Reading an antibody interface with a DUF5655 protein

The starting design is an antibody Fv modelled against a DUF5655 domain-containing protein from Nostocales. All structures and outcomes here are computed, and none has been measured.

Target: MAFTLTNSGWYEQELIEEFTTIVNQSFPEVGRLLKYCSVQLVQSFREQSHVHFVPYIVIYCPNHVFLSVRAQISVFRQVVKYIGLAEVICLNASRLLQDPKSRLKQDNPQLWLELQWIIAESANIQ

Starting design: VH: QVQLQESGAGLVKPSETLSLTCGVAGGSISGYWWSWIRQPPGKGLEWIGEIDDRGTTNYNPSLKSRVTISVDTSKSQFSLKLSSVTAADTAVYYCAREDQRYLLDQGFDYWGQGTLVTVSS VL: DIQMTQSPSILSASVGDRVTITCRASQSIDFELAWYQQKPGKAPTLVIYDADRLQSGVPSRFSGTESGTEFTLTISSLQPDDFATYYCQQYSELPYTFGQGTKLEIK

The two are predicted to dock like this:
């Protein structure tokens, strides 16, 4: 189990890499902002369109780059449309980790650790 | 398709307790936050409080001393009790579901039809 | 508590007009803002979430923008079905708070 990637895990990582590669190649200024961020593929449950799981690109940003990254949302939407995904969201990871209402730690502890790490890296850079 | 329906007495005497129930159909109660929101006639919206499927509550501080929200997951219901009511508590009361994409709040995507509760002698 | 201040309180417009409703937060809420439409005797319905994202089933003539603590709802070509009261709502911190509303009326 610990040493075997599933097809879904491999596929998800490939989509993240495709998104990041296109941004880095076509929009290099925007690509530099993504270096601070964690780019994830997240599934959301939706009943409105009879689709139970809809994958999204989510860009988790430390507070110090959040507004700069969010300002590029049109670029990210263009790229996700190109690769066949419907949505991309920019989230402030610093605020998410401080939100007492958040269920992140219990529902996705690996992502929770990833976000702790990107925040710690941002503090060290400054 | 998720549907929410408020029920309870439409007339409550001053100083008594307002009690409403929201039934949830066509979807899971688990994994969401559920809110009560009220609107006095001709006025704006006021968030009363919320509950999740684990029974965790958050209340508007302006009402906290008088509010109790509870959930019964086996019946797919959650409820509101507001004690010591006055005429100022006359309002249309709505139940609503928080959209929780990415484990974060994203607004209220489903609302009940609302029920008017009048506080009068 | 975060105050949400809407302007104008009442907006008169004609079918076909471009209209803009403004909502200002008393502090930073990033993009954690929703817009609701409410018709008389009905519950509010979600129009915009995350400041600029259109809820499923909402016509594309609706759009939202964010600049600092100022948020706008724009209807690019007003239709008869769009005359209603509009509310903004922040969900950045508890307690959640709504703007006082903007009534969009036939001119």
């Amino acid at each position: 189990m610990a040493f075997t990637l599933t097809n879904s895990g491999w596929y998800e990582q490939e989509l993240i890499e495709e998104f990041t590669t296109i941004v880095n190649q076509s929009f290099p200024e925007v690509g530099r902002l993504l270096k601070y961020c964690s780019v994830q593929l997240v599934q959301s449950f939706r009943e409105q369109s009879h689709v139970h799981f809809v994958p999204y690109i989510v860009i988790y940003c430390p507070n110090h780059v959040f507004l700069s990254v969010r300002a590029q949302i049109s670029v990210f939407r263009q790229v996700v449309k190109y690769i066949g995904l419907a949505e991309v969201i920019c989230l402030n990871a610093s605020r998410l980790l401080q939100d007492p209402k958040s269920r992140l730690k219990q529902d996705n502890p690996q992502l929770w650790l990833e976000l702790q790490w990107i925040i710690a890296e941002s503090a060290n850079i400054q | 398709q998720v549907q929410l329906q408020e029920s309870g007495a439409g007339l409550v005497k001053p100083s008594e307790t307002l009690s409403l129930t929201c039934g949830v159909a066509g979807g899971s109660i688990s994994g969401y936050w559920w809110s009560w929101i009220r609107q006095p006639p001709g006025k704006g919206l006021e968030w009363i409080g919320e509950i999740d499927d684990r029974g965790t509550t958050n209340y508007n501080p302006s009402l906290k001393s008088r509010v109790t929200i509870s959930v019964d997951t086996s019946k797919s219901q959650f409820s509101l009790k507001l004690s010591s009511v006055t005429a100022a508590d006359t309002a249309v009361y709505y139940c609503a579901r928080e959209d929780q994409r990415y484990l974060l709040d994203q607004g209220f995507d489903y609302w009940g039809q609302g029920t008017l509760v009048t506080v009068s002698s | 508590d975060i105050q949400m201040t809407q302007s104008p309180s009442i907006l008169s417009a004609s079918v076909g007009d471009r209209v803009t409703i403004t909502c200002r937060a008393s502090q930073s809420i990033d993009f954690e803002l929703a817009w609701y439409q409410q018709k008389p005797g009905k519950a509010p319905t979600l129009v915009i979430y995350d400041a600029d994202r259109l809820q499923s089933g909402v016509p594309s003539r609706f759009s939202g923008t964010e600049s600092g603590t100022e948020f706008t709802l724009t209807i690019s070509s007003l239709q008869p079905d769009d005359f209603a009261t509009y509310y903004c709502q922040q969900y950045s911190e508890l307690p959640y708070t709504f703007g006082q509303g903007t009534k969009l009326e036939i001119k």

Binder residues carry H: (heavy chain) or L: (light chain), and target residues have no prefix. Numbering is sequential along each chain.

The Fv surrounds target Lys101 with salt bridges from H:Glu50, H:Glu98 and H:Asp105, a hydrogen bond from L:Tyr96 and the ring of H:Trp33. In CDR-H3, H:Tyr102 and H:Leu104 cover a hydrophobic surface that includes Val58, Ile89 and Leu91. L:Phe31 rests against Phe66 and Arg70, while acidic side chains on the binder pair with Arg77, Arg95 and Arg103. Each candidate is compared with the baseline, meaning the best design so far.

Problem: What does H:Asn58→Arg + L:Ser56→Thr do to predicted binding?

Solution: Predicted affinity decreases sharply, and the baseline stays. H:Asn58 in CDR-H2 only grazes Lys101, as L:Ser56 in CDR-L2 does Arg46. The candidate cannot be placed reliably on the target, so its contacts are unknown. A new positive charge near Lys101 may be unwelcome, but the edits are not tested separately.

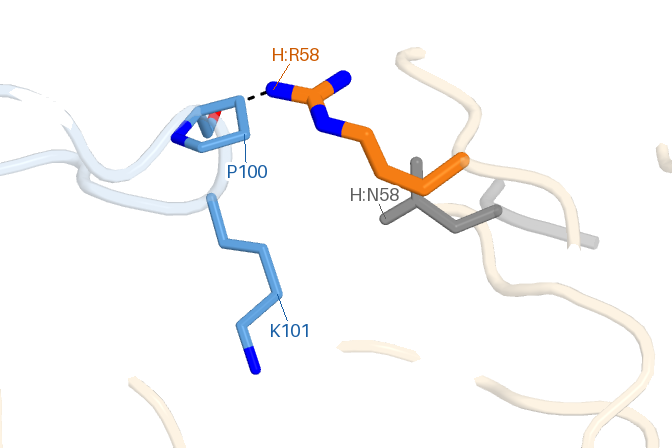
H:Asn58→Arg near Pro100 and Lys101, with the old side chain gray, the new one orange and target residues blue. Dashes in these pictures mark polar contacts in a single prediction; the text counts only contacts that most of the models share.

Problem: How does H:Gln100→Tyr, in CDR-H3, compare with the baseline?

Solution: It is predicted to strengthen binding and is carried forward. The glutamine hardly reaches Lys101, whereas the tyrosine lies against it and hydrogen-bonds to target Asp99. Tyrosine probably suits this spot because it offers both a flat face for the lysine's hydrocarbon stem and a polar tip.

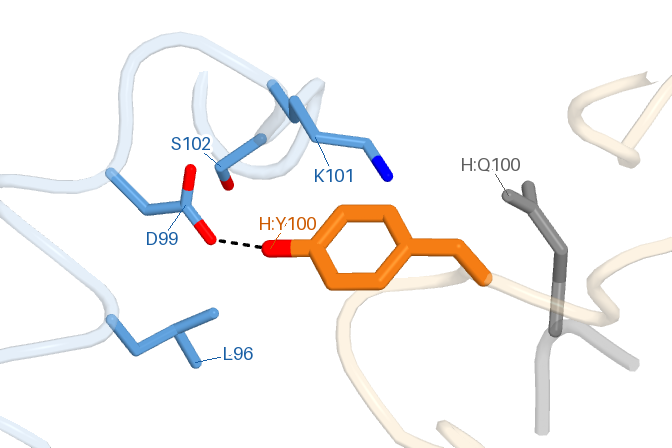
H:Gln100→Tyr with target Leu96, Asp99, Lys101 and Ser102.

Problem: Where does H:Arg54→Lys + L:Phe31→Leu rank?

Solution: It comes out far behind in the prediction and is dropped. H:Arg54 lies along Arg103 and hydrogen-bonds to Gln106. Lysine loses both interactions yet keeps a positive charge near Arg103. In CDR-L1, leucine retains the phenylalanine's contacts with Phe66 and Arg70 but misses Leu67. The salt bridge from L:Asp50 to Arg70 also disappears. Both edits look conservative, but each shrinks a contact surface, and either could be responsible.

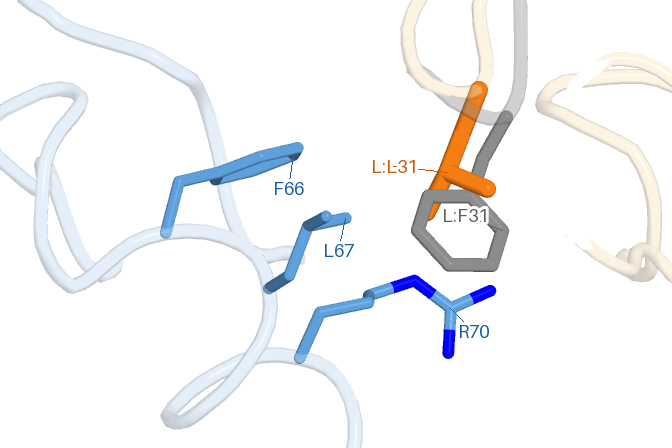
L:Phe31→Leu beside target Phe66, Leu67 and Arg70.

Problem: What follows from H:Trp33→Glu + L:Arg53→Thr?

Solution: This is a much poorer predicted binder, so neither edit is kept. In the baseline, H:Trp33 flanks Lys101, while L:Arg53 pairs with Glu87, hydrogen-bonds to the Val88 backbone and touches Ile89. No dependable arrangement emerges for the candidate. Glutamate presumably cannot replace a broad ring despite its complementary charge, and threonine may be too short for the arginine's role.

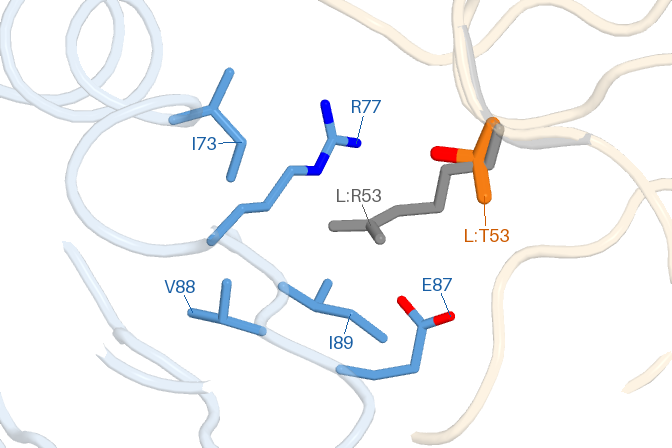
L:Arg53→Thr laid onto the earlier design's pose, near target Arg77, Glu87, Val88 and Ile89.

Problem: How does L:Asp50→Tyr, in CDR-L2, fare?

Solution: Predicted affinity is about unchanged, and the aspartate stays. It holds Arg70 through a salt bridge and a backbone hydrogen bond. Tyrosine instead meets Ile89 and Leu91 and hydrogen-bonds to the Cys90 backbone, while H:Trp33 and H:Tyr102 pick up contacts elsewhere. One set of interactions seems to be traded for another of similar worth.

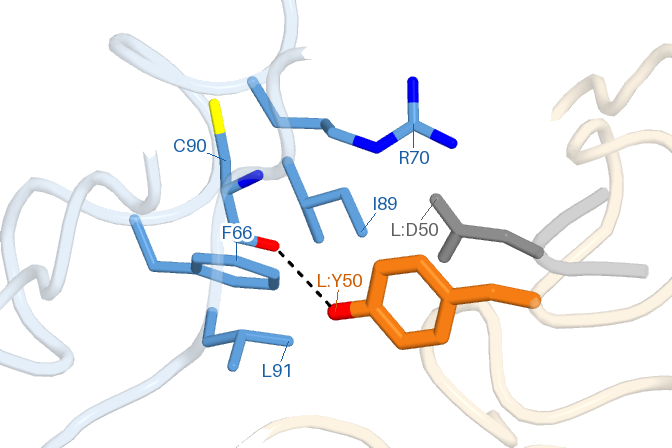
L:Asp50→Tyr among target Arg70, Ile89, Cys90 and Leu91.

Problem: What is the effect of H:Leu103→Ile + H:Gln106→Asp?

Solution: The prediction puts it roughly level with the baseline, which stands. H:Leu103 touches Val42, whereas the isoleucine makes a backbone hydrogen bond to Tyr56. H:Gln106 brushes Arg46, and the aspartate finds no lasting partner. Nearby, H:Arg101 gains a salt bridge to target Asp99 but also approaches the positive Lys101, so gains and costs may cancel.

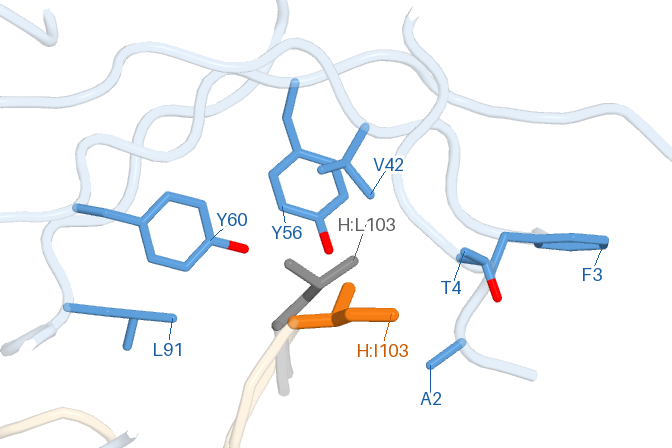
H:Leu103→Ile with target Val42, Tyr56, Tyr60 and Leu91.

Problem: What happens with H:Arg54→Tyr + L:Ile29→Met?

Solution: The pair is predicted to weaken binding greatly and is set aside. H:Arg54 engages Arg103 and Gln106, while L:Ile29 only skims Arg95. The candidate's placement is too uncertain to read. Both candidates that replace H:Arg54 fall far back, which suggests that the arginine matters, although each carries another edit.

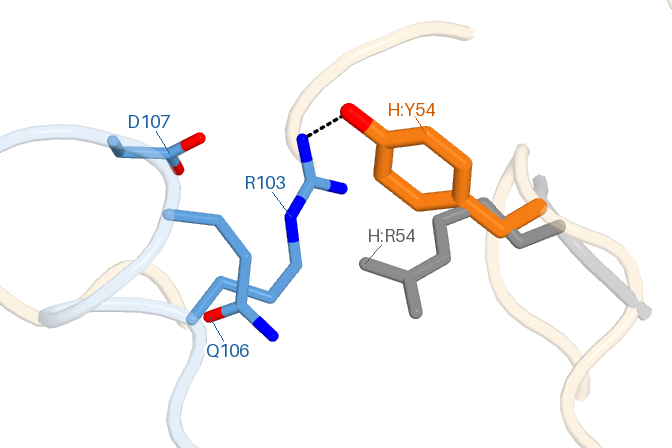
H:Arg54→Tyr near target Arg103, Gln106 and Asp107.

Problem: How does the prediction respond to H:Glu98→Gln + H:Gln106→Asn?

Solution: Predicted affinity decreases, leaving the baseline in place. Glutamine has nearly the shape of H:Glu98 but no charge, and the salt bridge to Lys101 fades to a marginal contact. H:Asn106 gives up a faint contact with Arg46, and L:Asp50 lets go of Arg70. The missing charge beside Lys101 is a plausible cause, though it is not isolated.

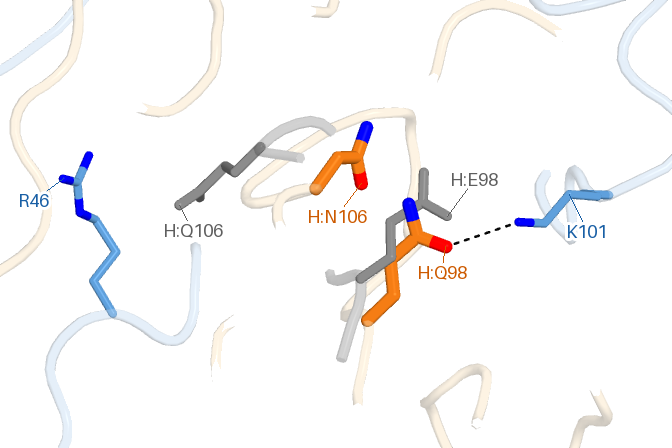
H:Glu98→Gln + H:Gln106→Asn with target Arg46 and Lys101.

Problem: Where does H:Glu50→Tyr + L:Asp30→Trp land?

Solution: It falls far behind in the prediction and is discarded. The acids form salt bridges with Lys101 and Arg95, respectively. The rings still touch those residues, and the tryptophan adds Leu67, but neither can pair with a charge as an acid does. The Fv also shifts, separating L:Asp50 from Arg70. Extra packing apparently fails to repay these losses.

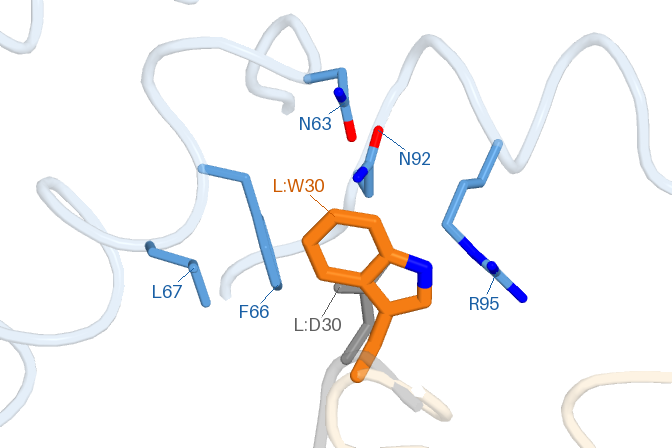
L:Asp30→Trp beside target Phe66, Leu67 and Arg95.

Problem: What does H:Leu103→Ile + L:Ser92→Tyr do?

Solution: Predicted affinity increases, and this candidate becomes the baseline. The isoleucine again makes a backbone hydrogen bond to Tyr56. In CDR-L3, tyrosine keeps the serine's backbone hydrogen bond to Arg95 and exchanges the side-chain one for packing, as suits a ring beside arginine's flat end. H:Tyr100 now engages Arg103 and H:Trp33 hydrogen-bonds to the Lys101 backbone, while L:Asp30 loses its salt bridge to Arg95. The isoleucine's earlier appearance in a neutral pair hints that the tyrosine matters, but neither edit is tested alone.

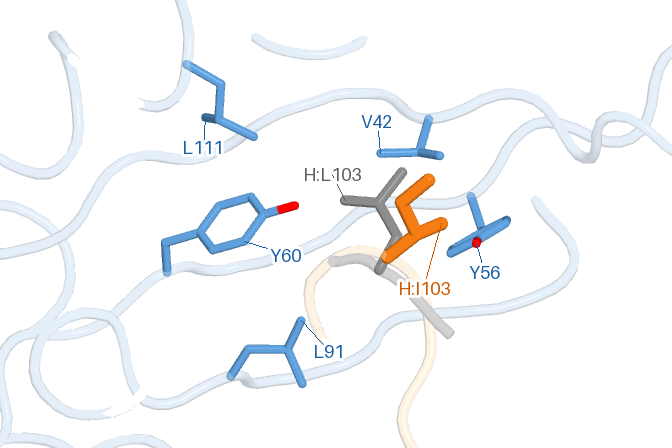
H:Leu103→Ile among target Val42, Tyr56, Tyr60, Leu91 and Leu111.

Problem: How does H:Tyr32→Val, in CDR-H1, compare?

Solution: Predicted binding holds about steady, and the edit is not adopted. The tyrosine scarcely meets Phe45, and valine makes no consistent contact. H:Tyr100 stops packing against Arg103 at no evident cost. The edited position appears peripheral.

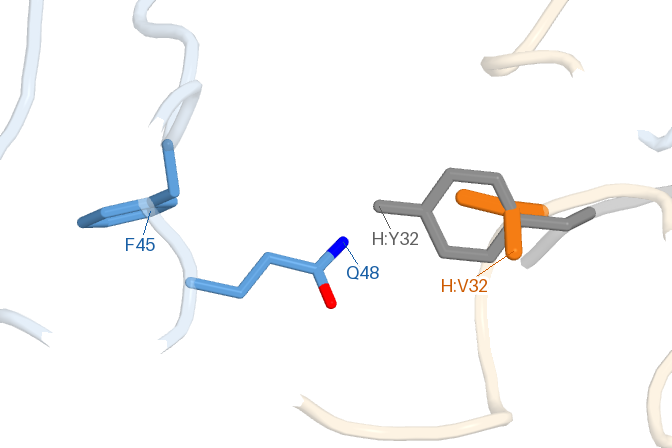
H:Tyr32→Val near target Phe45 and Gln48.

Problem: What comes of H:Tyr32→Trp + H:Arg97→Tyr?

Solution: It is about as good a predicted binder as the baseline, which is retained. Neither new ring settles against the target. Replacing H:Arg97 removes a positive charge near Arg46, yet the pair shows no net benefit. Aromatic bulk probably adds little where it has nothing to rest on.

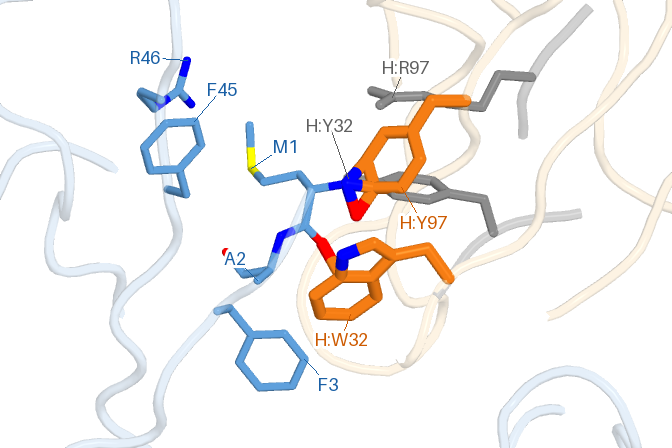
H:Tyr32→Trp + H:Arg97→Tyr with target Phe3, Phe45 and Arg46.

Problem: How does L:Tyr49→Phe + L:Arg53→Gly fare?

Solution: The candidate is a poorer predicted binder and is dropped. Either ring at the framework position makes only slight contact with Glu87. Glycine, however, loses the arginine's salt bridge and packing with Glu87 and its hydrogen bond to the Val88 backbone. H:Ile103 also loses its bond to Tyr56. These losses likely outweigh both the relief of repulsion near Arg77 and a restored bridge from L:Asp30 to Arg95.

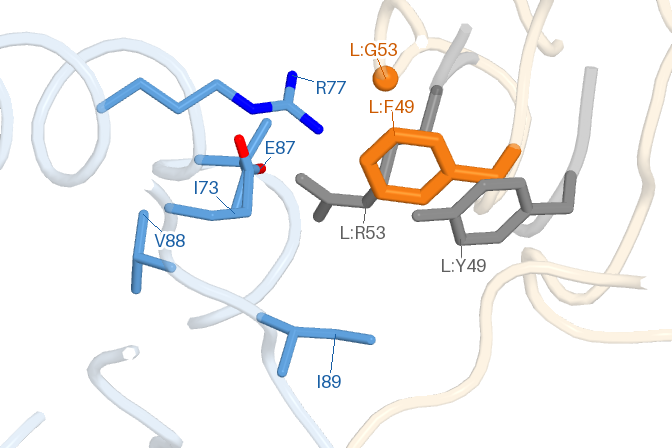
L:Tyr49→Phe + L:Arg53→Gly near target Arg77, Glu87, Val88 and Ile89.

Problem: What is the effect of H:Asp99→Leu + H:Arg101→Asp?

Solution: It comes out ahead in the prediction, and both edits are kept. H:Arg101 pairs with target Asp99 but sits close to the positive Arg95 and Lys101, whereas the new aspartate merely grazes Leu96. H:Asp99 has no stable partner, and leucine just reaches Val51. Between them, H:Tyr100 leaves Arg103 for target Asp99 and Lys101, while H:Trp33 loses its hydrogen bond to the Lys101 backbone. Reduced repulsion and a reseated tyrosine could explain the gain, though the edits cannot be credited separately.

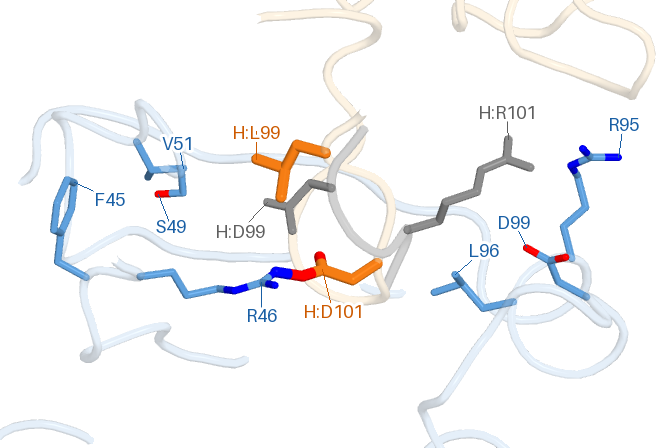
H:Asp99→Leu + H:Arg101→Asp with target Val51, Arg95, Leu96 and Asp99.

The best design overall carries H:Asp99→Leu + H:Gln100→Tyr + H:Arg101→Asp + H:Leu103→Ile + L:Ser92→Tyr. It is a far better predicted binder than the start, and its interface is modelled with confidence.

Final design: VH: QVQLQESGAGLVKPSETLSLTCGVAGGSISGYWWSWIRQPPGKGLEWIGEIDDRGTTNYNPSLKSRVTISVDTSKSQFSLKLSSVTAADTAVYYCARELYDYILDQGFDYWGQGTLVTVSS VL: DIQMTQSPSILSASVGDRVTITCRASQSIDFELAWYQQKPGKAPTLVIYDADRLQSGVPSRFSGTESGTEFTLTISSLQPDDFATYYCQQYYELPYTFGQGTKLEIK

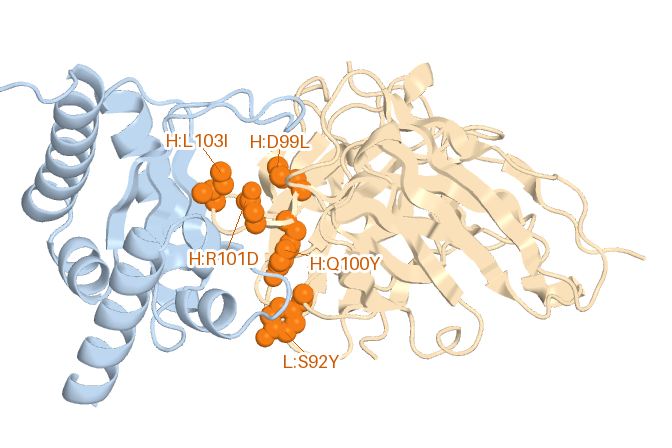
The final complex, with the target pale blue, the binder pale orange and side chains that differ from the start as orange spheres.

Against this target, the predictions favor acids and aromatic rings around the exposed positive side chains. Lys101 takes salt bridges from H:Glu50 and H:Glu98, packing from H:Trp33 and H:Tyr100, and a hydrogen bond from L:Tyr96. Of the retained edits, only H:Tyr100 shows its benefit in isolation. Arg95 accommodates the ring of L:Tyr92, and Arg70 pairs with L:Asp50 and L:Asp52, although tyrosine can stand in for L:Asp50.

They also favor hydrophobic cover from H:Tyr102, H:Ile103 and H:Leu104, with L:Phe31 over Phe66 and Leu67. Arginine appears worth keeping where it has specific partners, as L:Arg53 has in Glu87 and Val88 and H:Arg54 has in Arg103. The cautions rest on paired edits: avoid crowding Lys101 and Arg95 with positive charge, neutralizing the glutamates around Lys101, or shrinking side chains that already fit closely.